A binder for this site on the IrrE N-terminal-like domain-containing protein from Pseudomonadota has to cover tyrosine and tryptophan rings while accommodating the charged and polar side chains around them. The starting point is a helical minibinder of 90 residues. All structures here are computed, and every effect on binding is judged from those models rather than measured.

Target sequence: MNENFNNAPDLLDYLKESKAFELKASVDVDQIATMLGIRVEEDFSLELRGVVGEISFNNEIPTVRINPVKNSYAPRRRFTLAHEIGHYCLHSAQSKTGFTDSMKSMSRTESYWDVRESEANNFAAQLLMPKDLIIAEGKKCIDSYKERTGEKGISAGVFIEAMADTFEVSSKAMEYRLKNIGIVK

Starting binder: MTKSEVLERALQRAENNIGYYMDMYGIDDEAIEEAYDEFAEFIRENKDAVLKALEKQGVDVSDPTDVYKFLFKLFKDGGAEAVKELLKNS

Modelled complex:
């Protein structure tokens, strides 16, 4: 089956309307994989190949394999899985065998700018940190901080860390997302 | 989207991907971050000239992906210095 979602918001809308998916922070990315019919496996052998994660289309069942050594930090694992779901949604028609995410296949500059990797990363960020949910949770975060501390406002650093914890993503991923949305400079 | 907005989106796309890639792989590449910051700052300070130069190079400045690919070429060729050379020849 070829599932083509143009972006993460379209996927989330579909899952909420058609599969009763409950969208909340933190986003249940493992459930999303299940709802899409994607098998998710932990595979220690990926470490021998220097692979962080990969998706394969093995006998019609899309399978994400995650390197547990590189993904022992749960927010990173969640981003890796979301990234591979991005390849499934956006790029499955472009490869019959799948995609392998490794540190070694291109120069680092080429990797930083790869068009398909950038699309998968953007998809992952939108999937894990949906804009409307960021806005709603951000308001709660600011109000709660002011009430607890008596402070007039919240620093960007404290806000980023609190939001990263709420969404179960890394502080760096949250920082780039908030800059992208225009909430932080 | 305006041409200026397309350019800004292409820059934000590159910044985000550099950041997400480093986070995903557990890499701390300060040199690339600094090189990108210098590159992006120069482009933002010279948006109109950069857009005109891109058009002269045959870039479709209404297409965010086409702009992004050309920015990659410039970054690979020398970052901010490659942009300066482009503007000298336009």

Replacements are always in the binder, and each design is compared with the working design, the best so far.

## Design 1

M22→R/I32→V/Y68→I is expected to hurt. Originally, M22 in helix 1 and I32 in helix 2 rest on target Y112, while Y68 in helix 3 lies against target W113 and V115 and hydrogen-bonds to the W113 backbone. The variant has no reliable pose, so its contacts cannot explain the result.

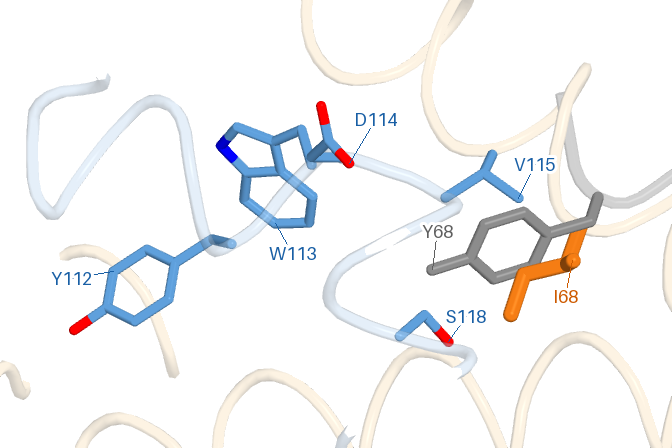
Y68→I, with the old side chain gray, the new one orange, and target residues including W113 and V115 blue. The close-ups each come from a single predicted structure, whose polar contacts are dashed; the text follows the consensus of the predictions, so the two can differ.

## Design 2

D23→P/Y68→N/F75→Y is predicted to be strongly deleterious. In the starting binder, D23 hydrogen-bonds to target R76 and S170, and Y68 and F75 both touch target W113. Again the model cannot place the variant with confidence. Proline may disturb helix 1, but that is an inference, and the starting design stays.

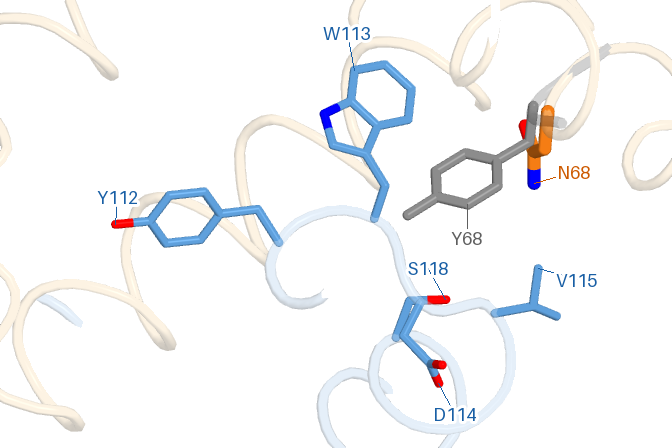
Y68→N, laid onto the earlier design's pose, near target W113 and V115.

## Design 3

R13→N/N16→S, both in helix 1, is expected to help. N13 gives up arginine's salt bridge to target E119 and its hydrogen bonds to V115 and S118. Where N16 only grazed the target, the shorter S16 fits against target N180 and hydrogen-bonds to it. The arginine's bonds appear dispensable, and this becomes the working design.

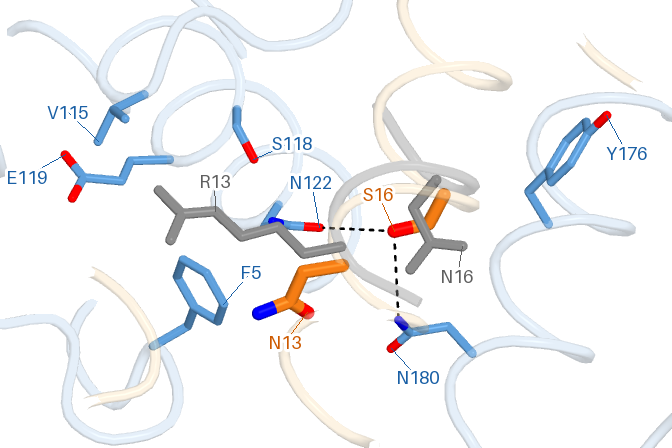
R13→N/N16→S with target S118, E119, Y176 and N180.

## Design 4

The prediction for Y36→F/F75→M is a large benefit, and both are kept. These positions, in helices 2 and 3, contact target W113 before and after. Losing a hydroxyl and gaining a flexible side chain may give a snugger nonpolar seat for the indole, though the contacts alone do not explain so large a gain. Elsewhere, salt bridges to target K172 and E110 disappear.

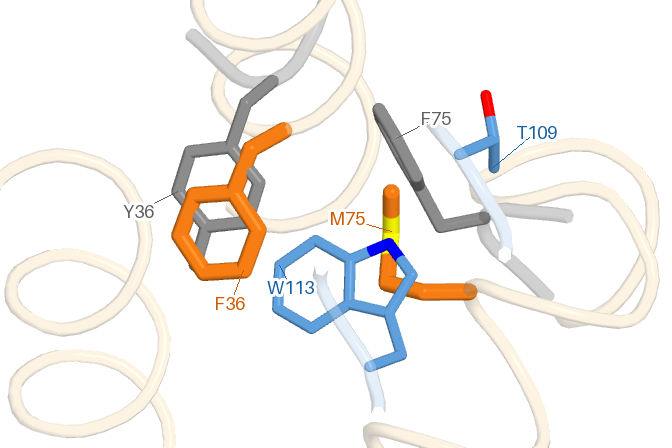
Y36→F/F75→M beside target T109 and W113.

## Design 5

D23→E/D28→Y/D29→Y/K76→Q is expected to hurt badly. E23 retains both hydrogen bonds, Q76 still touches target W113, and Y28 reaches target K172. In the loop after helix 1, however, Y29 forfeits aspartate's salt bridge to target R108 and hydrogen bond to Y112. Binder N17 also loses its bonds to target Y112 and N121. These polar losses plausibly contribute.

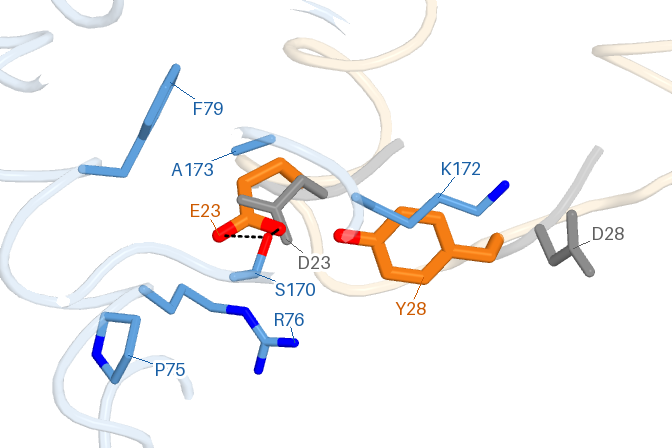
D23→E/D28→Y near target R76, S170 and K172.

## Design 6

I27→E/K76→R is predicted to be harmful. Loop residue 27 trades contacts with target M103 and K172 for a salt bridge to R108, and binder R76 adds a hydrogen bond to the target W113 backbone. Binder Q12 and Y25 each lose a hydrogen bond, which may offset these gains. The working design remains design 4.

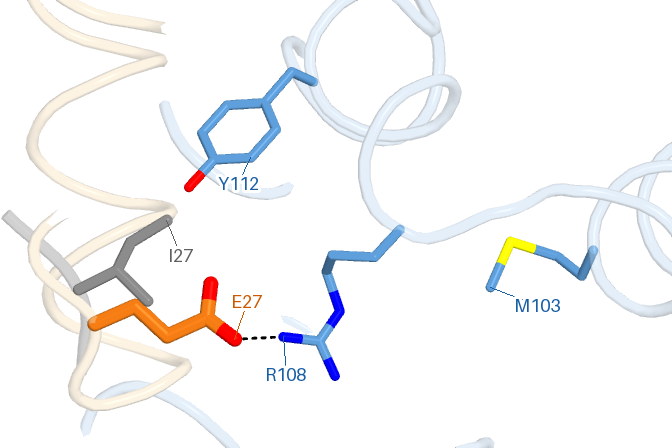
I27→E with target M103, R108 and Y112.

## Design 7

G19→H/Y21→M/I27→E is predicted to be beneficial, and all three carry forward. In helix 1, H19 fills space that glycine left open, lying against target K172 and Y176 and hydrogen-bonding to the latter. M21 loses tyrosine's hydrogen bond to target S111 but still covers S111 and Y112, and also reaches N121. E27 again pairs with target R108. Since it appears in designs with opposite outcomes, its own worth is unresolved.

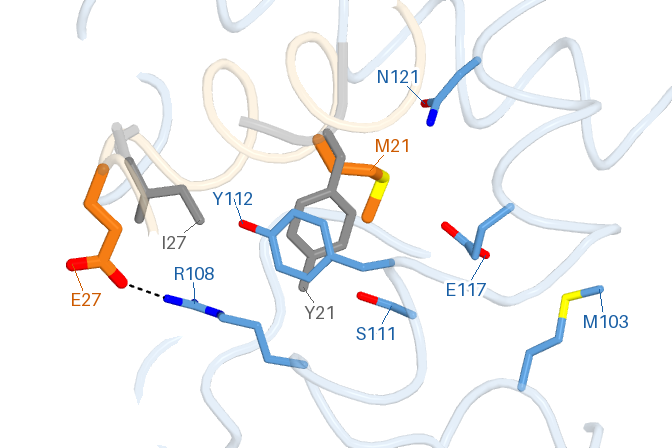
Y21→M/I27→E among target R108, S111, Y112 and N121.

## Design 8

Combining I18→M/Y25→K/F72→H is expected to hurt. M18 keeps isoleucine's contacts with target Y112 and W113, and H72 in helix 3 adds a hydrogen bond to the W113 backbone. At the end of helix 1, K25 still bonds to target S111 but lacks the tyrosine ring's contacts with V52 and R108. Lysine may cover this patch poorly, and it brings a positive charge near the target's arginine.

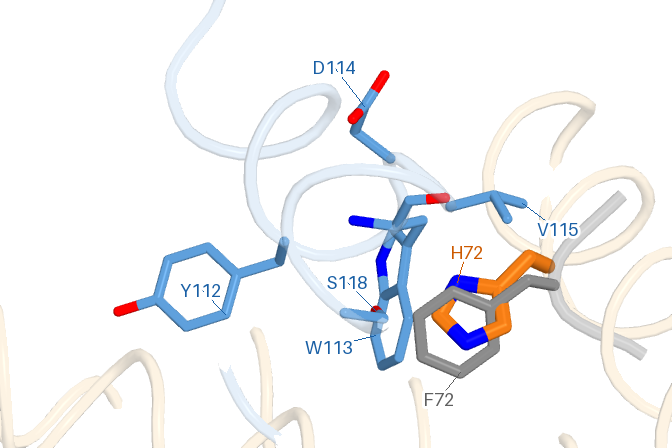
F72→H beside target W113, V115 and S118.

## Design 9

M21→L/I32→W is predicted to be very harmful. L21 stays on target S111 and Y112 but no longer reaches N121. W32 keeps isoleucine's contacts with target Y112 and W113 and adds T109. Its bulk may shift helix 1, where residues 12, 13 and 16 lose contacts, though the branched leucine could also be responsible.

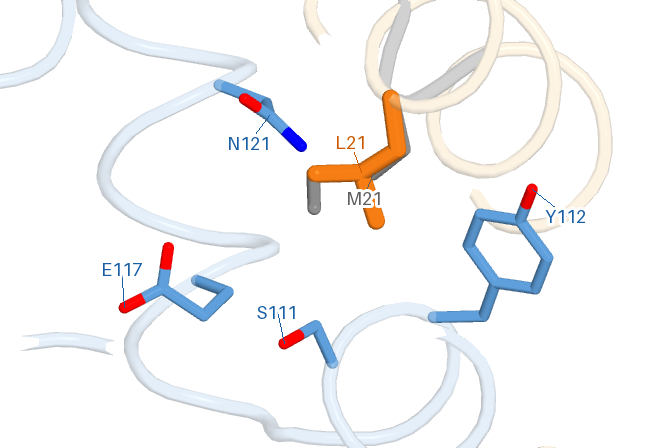
M21→L with target S111, Y112 and N121.

## Design 10

A deleterious effect is predicted for M24→H/Y25→F, at the end of helix 1. H24 keeps methionine's contacts with target F79 and H83, adds V52 and hydrogen-bonds to T80. F25, lacking a hydroxyl, loses the bond to target S111 and the contact with V52. That loss, or a polar ring in a partly nonpolar pocket, may outweigh the gains.

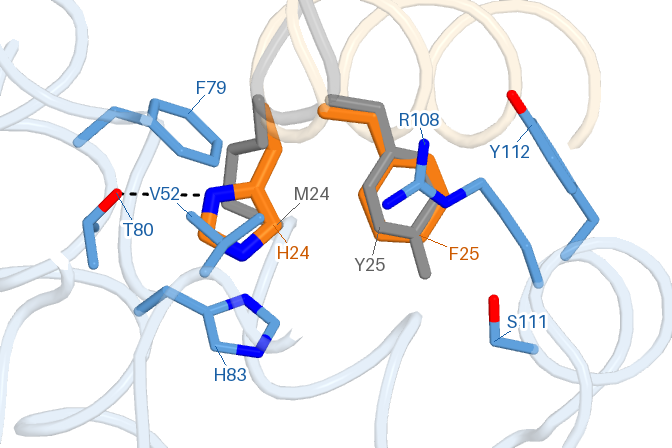
M24→H/Y25→F among target V52, F79, T80, H83 and S111.

## Design 11

Q12→L/M22→Q/E30→P/Y68→L is expected to help, giving a new working design. Q12 touched only target K179, whereas L12 spans Y176, K179 and N180, a sensible place for a nonpolar side chain beside a ring and a lysine's hydrocarbon stem. Q22 stays on target Y112, and position 30 makes no lasting target contact either way. L68 gives up a hydrogen bond to target S118, so tyrosine is not essential here.

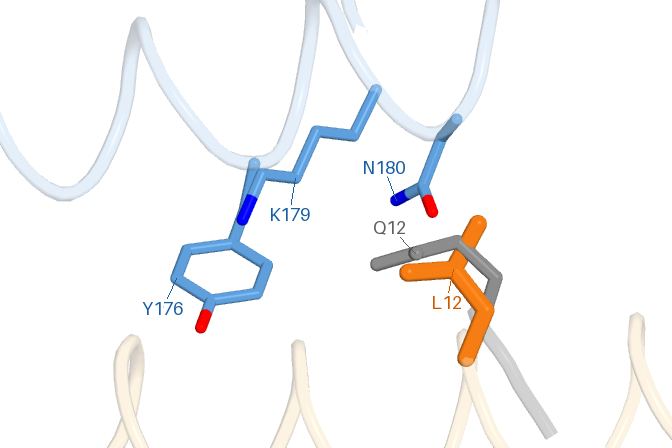
Q12→L against target Y176, K179 and N180.

## Design 12

M21→Y/Q22→E/K69→A/M75→L is predicted to be deleterious. Y21 adds a hydrogen bond to target E117, and E22 leaves target Y112 for a salt bridge with K172. In helix 3, A69 largely withdraws from target V115, while L75 stays on W113. Binder Y25 also loses its hold on target S111 and Y112, so reduced coverage of Y112 is one possible cause.

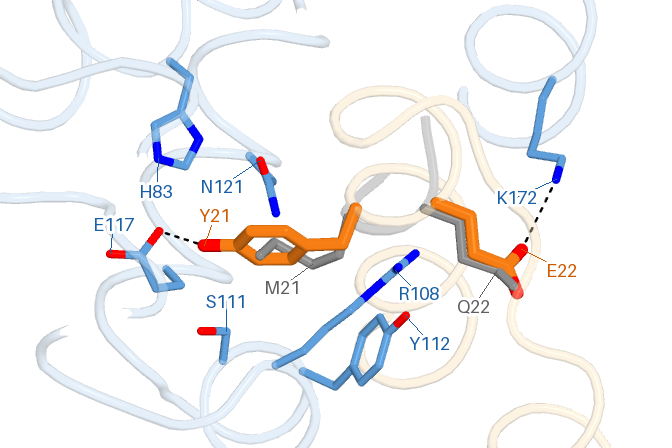
M21→Y/Q22→E near target Y112, E117 and K172.

## Design 13

S16→G/N17→Q/I32→K is expected to hurt. G16 loses serine's hydrogen bond to target N180 and, as glycine, may loosen helix 1. Q17 preserves asparagine's bonds to target Y112 and N121 and adds one to the S111 backbone. K32 touches target Y112 but not W113, and probably suits this aromatic patch less well than isoleucine.

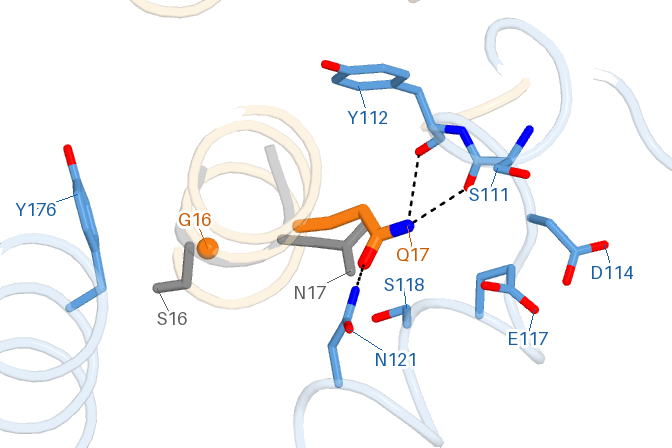
S16→G/N17→Q with target S111, Y112, N121 and Y176.

## Design 14

The pair S16→Q/Y25→D is predicted to be harmful. Q16 maintains the hydrogen bond to target N180, although binder L12 loses contact with that residue. D25 forms a salt bridge with target R108 and a hydrogen bond to Y112, but abandons V52 and S111. As in designs 8 and 10, the replacement seems to do only part of tyrosine's job.

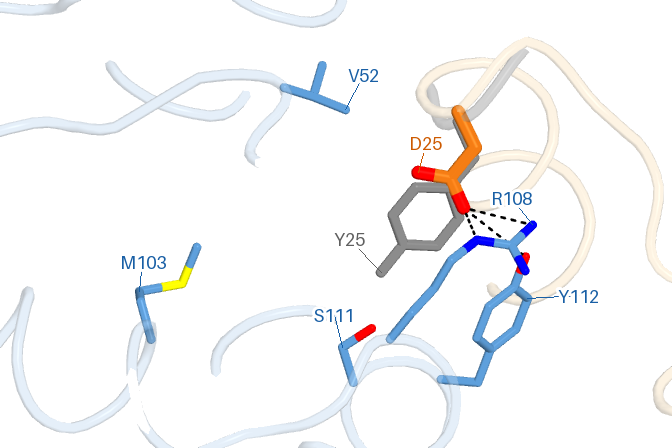
Y25→D among target V52, R108, S111 and Y112.

## Design 15

I18→L/K69→H is predicted to be neutral. L18 keeps target Y112 but lets go of W113, and H69 rests on target V115 as lysine did. Both positions seem to allow some latitude, and design 11 remains the working design.

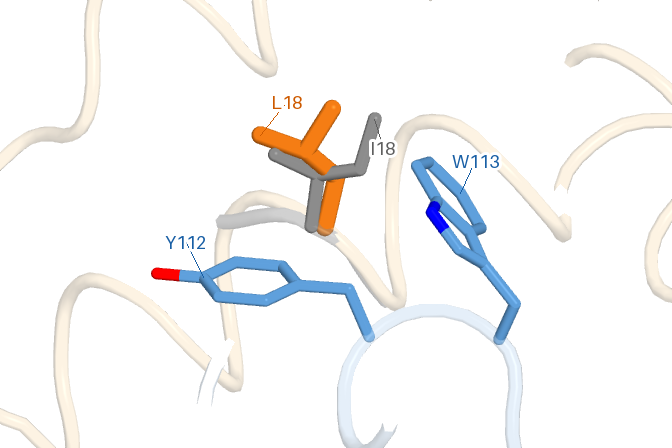
I18→L beside target Y112 and W113.

## Design 16

L12→S/D23→S/E27→D is expected to hurt. S23 retains the bonds to target R76 and S170, and D27 retains the salt bridge to R108. The clearest change is at S12, which loses leucine's contacts with target Y176 and K179 and only brushes N180. This supports, without isolating, a role for leucine there.

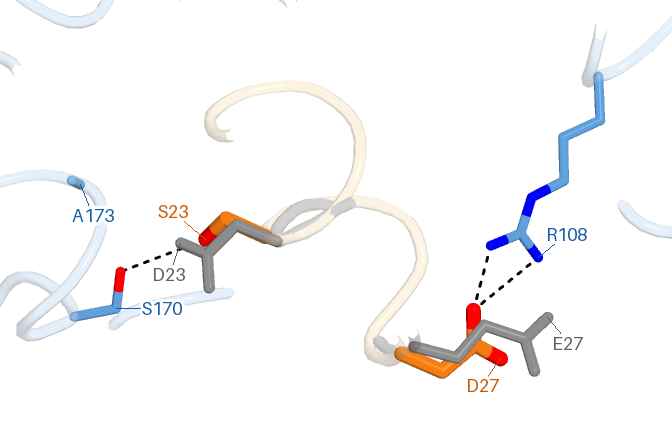
D23→S/E27→D with target R108, S170 and A173.

## What the target asks of a binder

The best overall is design 11, which accumulates the replacements of designs 3, 4, 7 and 11. Its interface is modelled with confidence, and it is predicted to bind far better than the start.

Final binder: MTKSEVLERALLNAESNIHYMQDMYGEDDPAIEEAFDEFAEFIRENKDAVLKALEKQGVDVSDPTDVLKFLFKLMKDGGAEAVKELLKNS

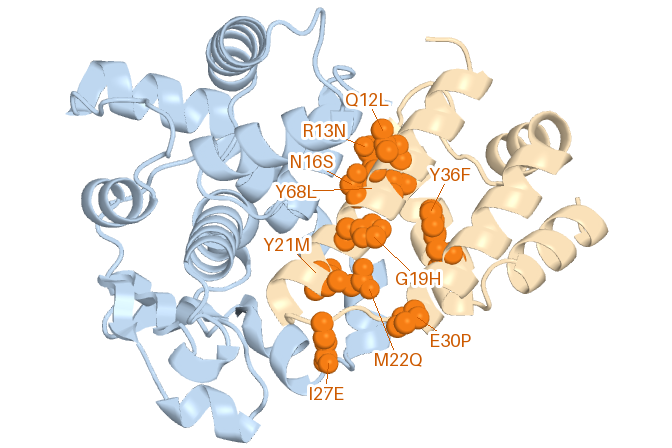
The final complex, target pale blue and binder pale orange, with side chains that differ from the start as orange spheres.

The predictions favor a largely nonpolar cradle for target Y112 and W113, built from binder I18, M21, I32, F36, F72 and M75. A second patch, around target Y176, takes L12, a small hydrogen-bonding S16 and the ring of H19. Binder Y20, never varied, spans target F79, A125 and Y176, with M24 alongside on F79 and H83.

Among polar contacts, the models favor N17 bonding to target Y112 and N121, D23 bonding to R76 and S170, and an acidic loop residue facing R108. Position 25 appears to need both the ring and the hydroxyl of tyrosine.

The predictions argue against proline or glycine at the helix 1 positions tried, against moving position 32 away from isoleucine, and against exchanging nonpolar coverage for extra hydrogen bonds or salt bridges. Because every replacement came with others, these preferences are firmer for whole patches than for single residues.